# Mutating a helical minibinder against a bacterial DNA methyltransferase

The target is a bacterial methylated-DNA–protein-cysteine methyltransferase, which repairs DNA by moving an alkyl group from a damaged base onto one of its own cysteines.

Target sequence: MNEQIYHAIYKSPVGDLQILCTEEALLSLGVQGEQESSEIFEENALIRQIKREMDQYFAGKRKEFTIPLDMRGTEFQKKVWQALREIPYGETCTYKEIAEKIGNPKACRAVGMANHCNPIGIVVPCHRVIGADGRLTGYAGGLAMKEALLQLEAKFKK

Starting binder sequence: GMEQLMQVPLDLDELVDGNPEASRQYDEAFAVAIKLVDIDVNRAANYMAGFKEYAEEFVRRQNQ

Predicted complex (target, then binder):
């Protein structure tokens, strides 16, 4: 069965975010630049939920999302992304701590690559992973977005 | 593609563990690879594969 992919733009304080989802799960959330010819620019019930929860997040009123996710990637990527979801709002982990959590303590840079390739920014909180002594280059959404998200979470953490 | 892009960093993390100079060089190569992945996943994968070959030889020489 072919699945239908829906496409929307969410206008956020940190820039326009492209939403890709099925009727059942969020597939991608991030900065504009990705284009797919088979997508439908039409809201569905899930897109309305995503936009509502994002409004609440940026207003400081939502610290956890209830959006169903379908994280598509390699097995290693999915292990990393799942561990990211366990980082509490307003907190951070290092790449090494994530590598240890997934049972591969030597894999810090592989974790960094997986973090950078996170398809579902903000909801899968790749911005909450930081380098201990960063020569780490960007991550999904860029350093300015990462800083803005961390500052937002620090402001509303209670 | 993406499978290759993820496998090479796993191999390199293992290879350079316990070797400070190899780790330093890998950090530099990794920074380039991160920028390349934003342009073209295959270019990033090819770059990392080339660095892996170099790193294997570098580590081999140090163990002699």
């Amino acid at each position: 069965m072919n699945e239908q992919i829906y496409h929307a733009i969410y206008k956020s304080p940190v820039g326009d975010l492209q939403i890709l989802c099925t009727e059942e799960a969020l597939l991608s959330l991030g900065v504009q630049g990705e284009q797919e010819s088979s997508e439908i620019f039409e809201e569905n019930a899930l897109i309305r939920q995503i936009k509502r929860e994002m409004d609440q997040y940026f207003a400081g009123k939502r610290k956890e999302f209830t959006i169903p996710l379908d994280m598509r990637g390699t097995e290693f990527q999915k292990k990393v992304w799942q561990a990211l979801r366990e980082i509490p709002y307003g907190e951070t982990c290092t790449y090494k701590e994530i590598a240890e959590k997934i049972g591969n303590p030597k894999a810090c840079r592989a974790v960094g690559m997986a973090n950078h390739c996170n398809p579902i920014g903000i909801v899968v909180p790749c911005h909450r992973v930081i380098g201990a002594d960063g020569r780490l280059t960007g991550y999904a959404g860029g350093l300015a977005m990462k800083e803005a998200l961390l500052q937002l979470e620090a402001k509303f953490k209670k | 593609g993406m499978e290759q892009l993820m496998q090479v960093p796993l191999d390199l993390d293992e290879l350079v563990d316990g070797n400070p100079e190899a780790s330093r060089q890998y950090d530099e190569a990794f920074a380039v690879a991160i920028k390349l992945v934003d342009i073209d996943v295959n270019r990033a994968a090819n770059y990392m594969a080339g660095f892996k070959e170099y790193a294997e030889e570098f580590v081999r020489r140090q163990n002699q």

The site centred on a target helix bearing Arg109, Ala110 and Met113, flanked by Lys106, His116 and a patch around Phe76. The 64-residue binder laid its first two helices against it. Below, residues numbered above 64 belong to the target, and all others to the binder.

All complexes were modelled, so structures and binding outcomes alike are predictions, not measurements. Each trial mutated the best design so far, called the template, and was compared with it.

## Trial 1: Phe30Leu

Phe30, in helix 2, rested against Arg109, Gly112 and Met113. With leucine there, the design scored level with the template, which was retained. Leu30 reached only Arg109, suggesting that the ring's other contacts contributed little.

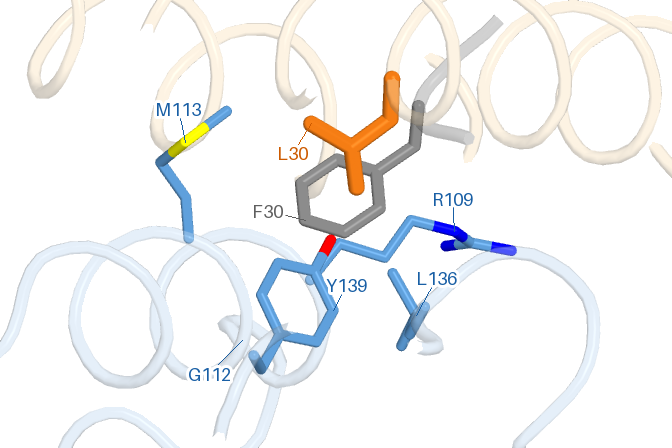
Phe30Leu near Arg109, Gly112 and Met113, with the old side chain gray, the new one orange and target residues blue. These views use one predicted model apiece and draw its polar contacts as dashes; only those that persist from model to model count as bonds in the text.

## Trial 2: Asp13Glu/Phe30Ala/Ala31Val

Asp13, in helix 1, touched Lys106 and Ala107, formed a salt bridge with Arg109, and hydrogen-bonded to the backbone of Arg109 and Ala110. Phe30 lay on Arg109, Gly112 and Met113, while Ala31 had no stable partner. The variant was expected to be a weaker binder and could not be placed reliably. Glutamate keeps the charge but is longer, so it may have overshot the backbone groups, although the other mutations could also be responsible.

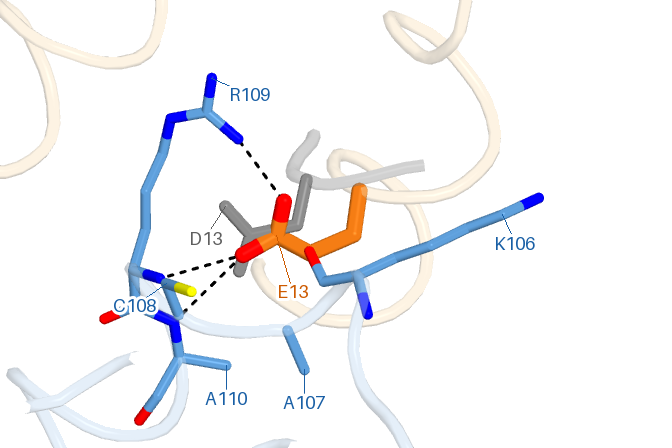
Asp13Glu beside Lys106, Arg109 and Ala110.

## Trial 3: Glu14Ile/Asp27Gln/Ala31Gly

Glu14 paired with Lys106 and Asp27 with Arg109, while Ala31 made no lasting contact. This combination scored far below the template, with no dependable binding position. It removed two acids facing a basic surface and put flexible glycine in a helix, and either could have hurt.

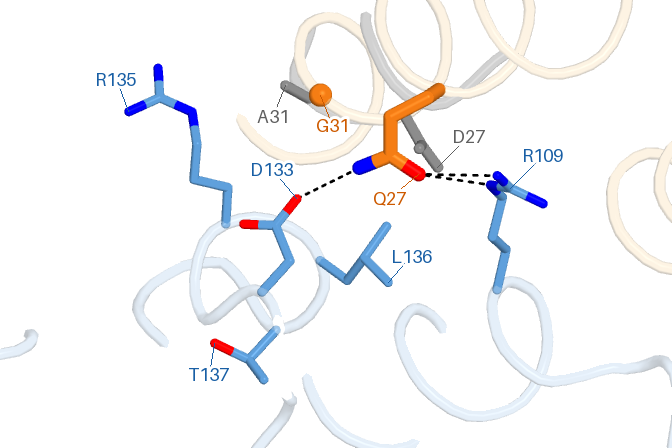
Asp27Gln and Ala31Gly near Arg109, Asp133 and Arg135.

## Trial 4: Asn46Arg

Asn46 sat in helix 3 and had no consistent contact with the target. The arginine variant was expected to be a stronger binder and became the template. Arg46 did not engage the target either, but Asp27 now touched Arg135 and Phe30 reached Leu136. Any effect was probably indirect, since the mutated residue's own contacts do not explain it.

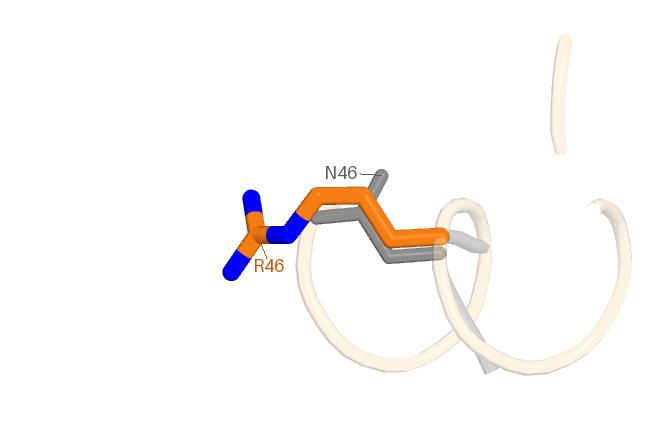
Asn46Arg, with no target residue close enough to draw.

## Trial 5: Met6Glu/Ala33Gly/Asp38Asn

Met6, in helix 1, nestled among Phe76, Gln77, Met113 and Ala114. In helix 2, Ala33 grazed Met113 and Asp38 hydrogen-bonded to His116. Much weaker binding was predicted, and the model found no convincing arrangement. Lost nonpolar contact and a more flexible helix may have added up, but no single cause could be identified.

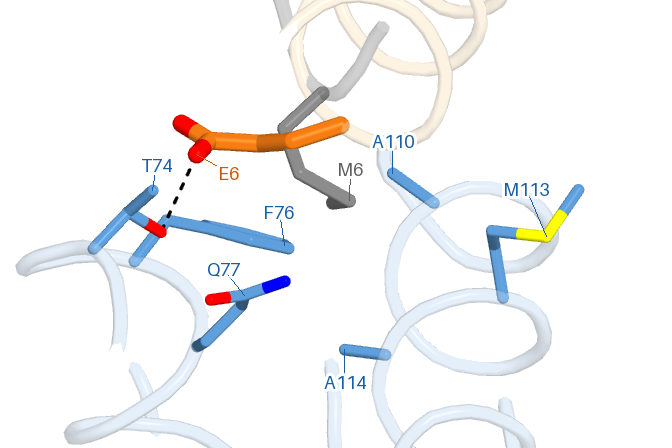
Met6Glu near Phe76, Gln77, Met113 and Ala114.

## Trial 6: Leu10Ser/Glu14His/Ser23Arg

Leu10 covered Phe76 and Ala110, Glu14 paired with Lys106, and Ser23 only brushed Arg109. The design scored well below the template, and its placement was uncertain. Plausible costs were a smaller nonpolar surface, a lost salt bridge and a new positive charge near Arg109.

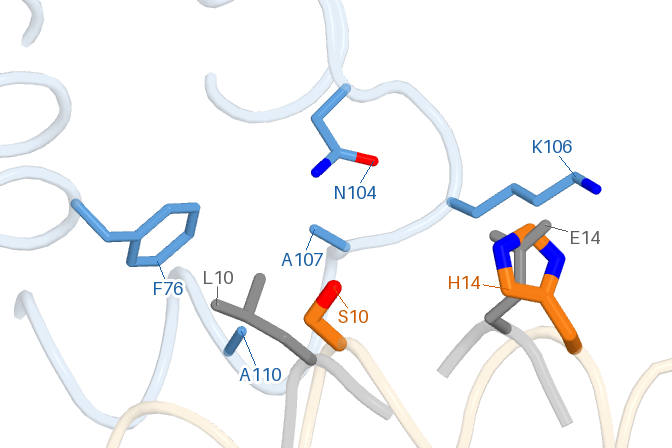
Leu10Ser and Glu14His near Phe76, Lys106 and Ala110, overlaid on the template's pose.

## Trial 7: Glu3Ala/Asp13Glu/Ser23Trp

Glu3 touched Thr74, Asp13 held Arg109 and the nearby target backbone, and Ser23 lay at the edge of Arg109. The variant was expected to be a far weaker binder, and no trustworthy complex emerged. The longer acid at position 13 was again a suspect, though bulky tryptophan might also have crowded the interface.

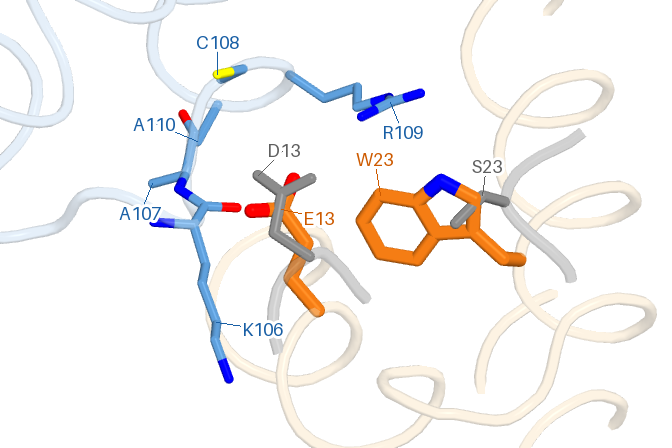
Asp13Glu and Ser23Trp with Lys106, Arg109 and Ala110.

## Trial 8: Pro9Tyr/Tyr26Arg/Asp27Glu

Pro9 contacted Ala110 and Tyr26 leaned on Arg109. Asp27 formed salt bridges with Arg109 and Arg135, close to the like-charged Asp133. These mutations scored far below the template and left the binding position unresolved. Arg26 may have repelled Arg109, while the larger residues at 9 and 27 may have fitted poorly.

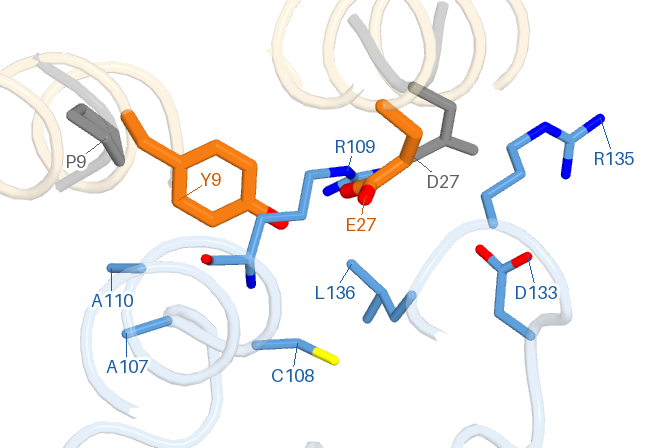
Asp27Glu and Pro9Tyr near Arg109, Ala110 and Arg135, overlaid on the template's pose.

## Trial 9: Asp17Ser/Asp27Ser/Phe30Met

Asp17, in the loop after helix 1, paired with Lys106, and Asp27 with Arg109 and Arg135. Phe30 touched Arg109, Met113, Leu136 and Tyr139. A much weaker binder was expected, with no reliable placement. Since leucine had been tolerated at 30, losing two acids seemed the likelier cause.

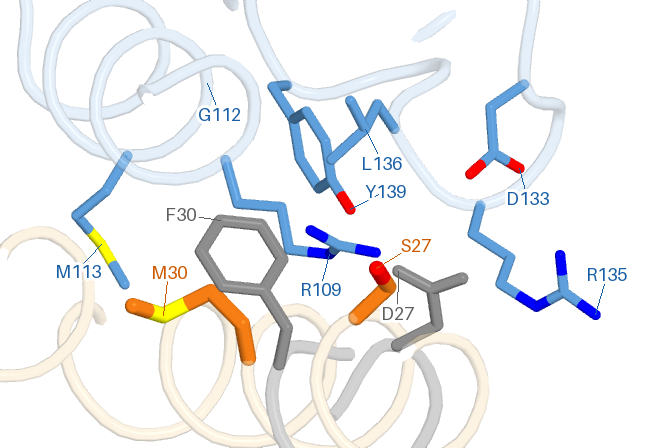
Phe30Met and Asp27Ser near Arg109, Met113 and Arg135, overlaid on the template's pose.

## Trial 10: Met6Ser/Asp13Val/Asp17Tyr

Met6 lay between Phe76 and Met113, while Asp13 and Asp17 engaged Arg109 and Lys106, respectively. The result scored far below the template, and the model could not settle on a complex. Both salt bridges were ruled out, and valine's side chain cannot accept hydrogen bonds, which probably mattered.

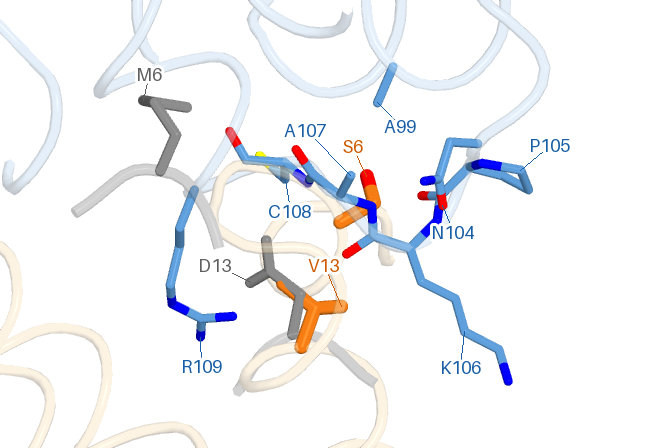
Met6Ser and Asp13Val with Lys106, Ala107 and Arg109, overlaid on the template's pose.

## Trial 11: Pro9Leu/Phe30His/Ala33Gly

Pro9 touched Ala110, Phe30 spanned Arg109, Met113, Leu136 and Tyr139, and Ala33 skimmed Met113. This design was expected to be a much stronger binder and became the template, still carrying Arg46.

Leu9 reached both Ala110 and Met113. His30 lay against Arg109 and hydrogen-bonded to its backbone, while Gly33 still only grazed Met113. Elsewhere, Met6 gained Ala110, and Val37 gained Met113 and Cys117. Leucine may have extended the nonpolar contact and regularized helix 1 by replacing proline, while histidine offered a hydrogen bond that phenylalanine cannot. No mutation was tested alone, so the credit remained shared.

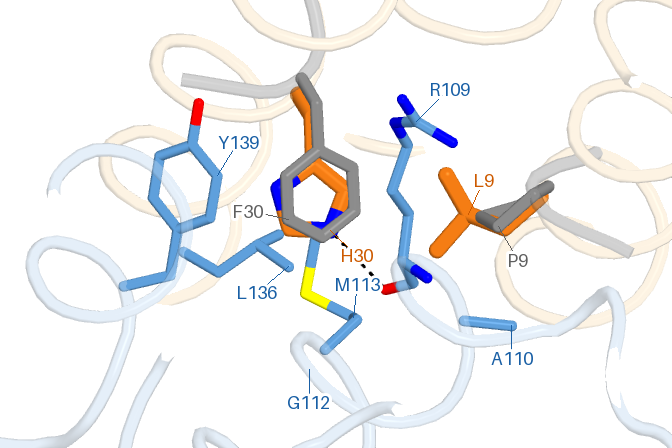
Phe30His and Pro9Leu near Arg109, Ala110 and Met113.

## Trial 12: Met6Glu

Met6 now contacted Phe76, Gln77, Ala110, Met113 and Ala114. Glutamate left predicted binding essentially unchanged, and the template stayed. Glu6 touched Thr74 and Phe76 and hydrogen-bonded to Thr74, while Met2 lost Cys117. The polar contact may have offset the lost packing. Trial 5's result therefore probably depended on the accompanying mutations or the earlier template.

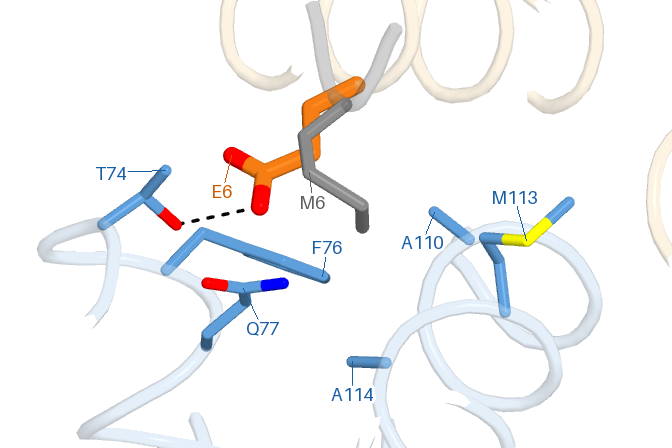
Met6Glu near Thr74, Phe76 and Met113.

## Trial 13: Met6Val/Ala31Arg/Asp38Asn

Met6 occupied the patch by Phe76, Ala31 touched Tyr139, and Asp38 hydrogen-bonded to His116. The variant scored about even with the template and was not adopted. Val6 kept only Phe76, Arg31 found no steady partner, and Met2 lost Cys117. Asn38 preserved the hydrogen bond, suggesting that His116 did not require a charged partner.

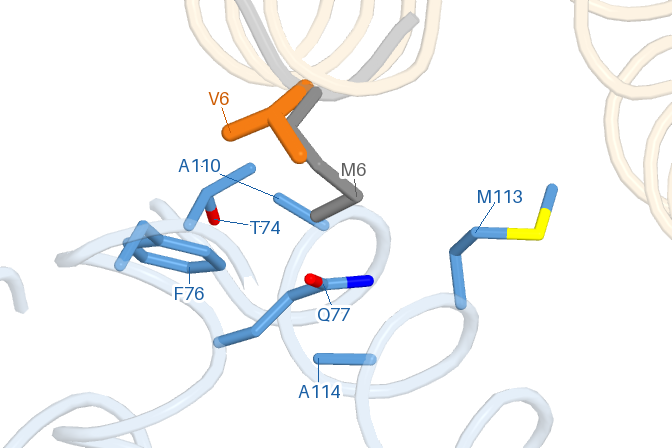
Met6Val near Phe76, Ala110 and Met113.

## Trial 14: Tyr26Arg/Asp27Lys/Asp38Glu

Tyr26 and Asp27 both engaged Arg109, by packing and by a salt bridge, while Asp38 held His116. The variant was expected to be a far weaker binder and had no credible placement. Two new positive charges beside Arg109 offered the simplest explanation, though the longer Glu38 may have contributed.

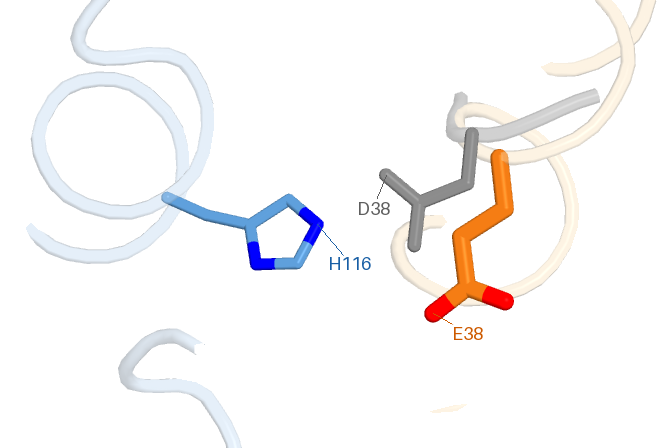
Asp38Glu beside His116, overlaid on the template's pose.

## Trial 15: Asp17Glu/Tyr26Arg/Glu28Asp

Asp17 paired with Lys106, Tyr26 rested on Arg109, and Glu28 had no regular partner. This design scored far below the template. Glu17 touched Lys106 without a salt bridge, and Arg26 put its positive charge close to Arg109. His30 gained Met113 but lost its backbone hydrogen bond, and Met2 and Met6 each shed a contact. A new salt bridge from Asp28 to Arg135 apparently could not compensate for the poorer match of charges.

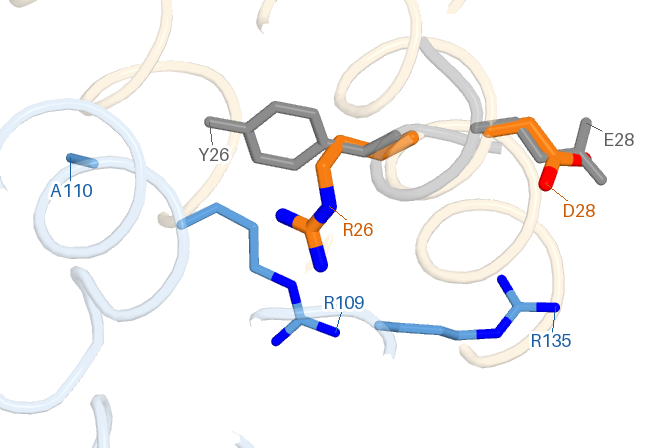
Tyr26Arg and Glu28Asp near Arg109, Ala110 and Arg135.

## Trial 16: Leu5Phe/Tyr26His/Glu28Gln

Leu5 lay on Met113 and Tyr26 on Arg109, while Glu28 lacked a stable contact. Predicted binding was about the same, so the template stood. Phe5 and His26 kept their predecessors' partners, and Gln28 remained free. Ser23's backbone gained a hydrogen bond to Arg109 and His30 reached Met113, while Met2 lost Cys117 and Met6 lost Ala114. Histidine, a mostly neutral ring, probably suited Arg109 much as tyrosine had.

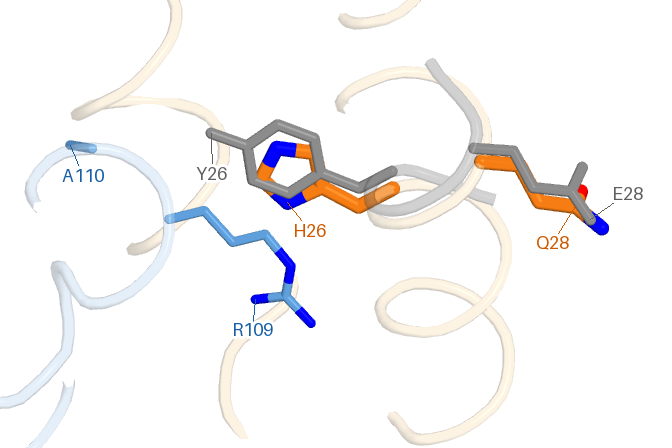
Tyr26His and Glu28Gln near Arg109 and Ala110.

## The resulting design

The best design came from trial 11 and carried Pro9Leu/Phe30His/Ala33Gly/Asn46Arg. It scored far above the starting binder, with a confidently modelled interface.

Final binder sequence: GMEQLMQVLLDLDELVDGNPEASRQYDEAHAVGIKLVDIDVNRAARYMAGFKEYAEEFVRRQNQ

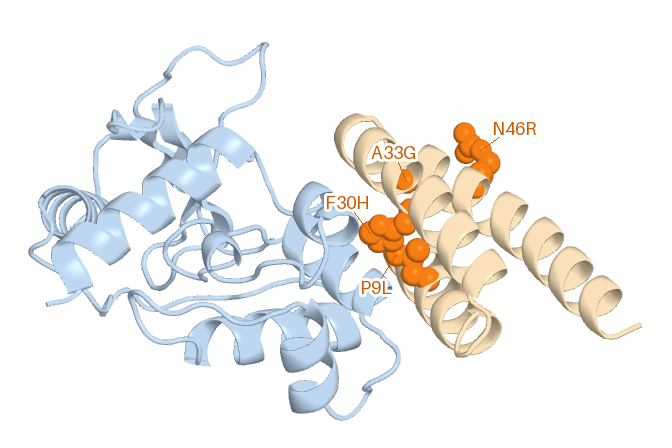
The whole final complex, with the target pale blue, the binder pale orange and side chains that differ from the start as orange spheres.

## What this target wants from a binder

The predictions favor acids facing the target's basic residues: Asp13 and Asp27 for Arg109, and Glu14 and Asp17 for Lys106. Asp13 also bonded to the target backbone, where its short reach may matter. Every variant altering one of these acids scored lower, even with glutamate replacing aspartate, though each carried other mutations too.

Around Arg109, the models favor a tyrosine or histidine ring at 26, and the best design had histidine at 30 to bond with the backbone. Nonpolar Leu5, Leu9, Leu10, Ile34 and Val37 covered the surface formed by Phe76, Ala110 and Met113. Position 38 paired with His116 as either aspartate or asparagine. Position 6 tolerated glutamate or valine in the best template despite methionine's many contacts, and Arg46 helped for reasons that remained unclear.

The predictions argue against stripping or lengthening the acids at 13, 14, 17 and 27, and against positive charges beside Arg109, particularly at 26 and 27.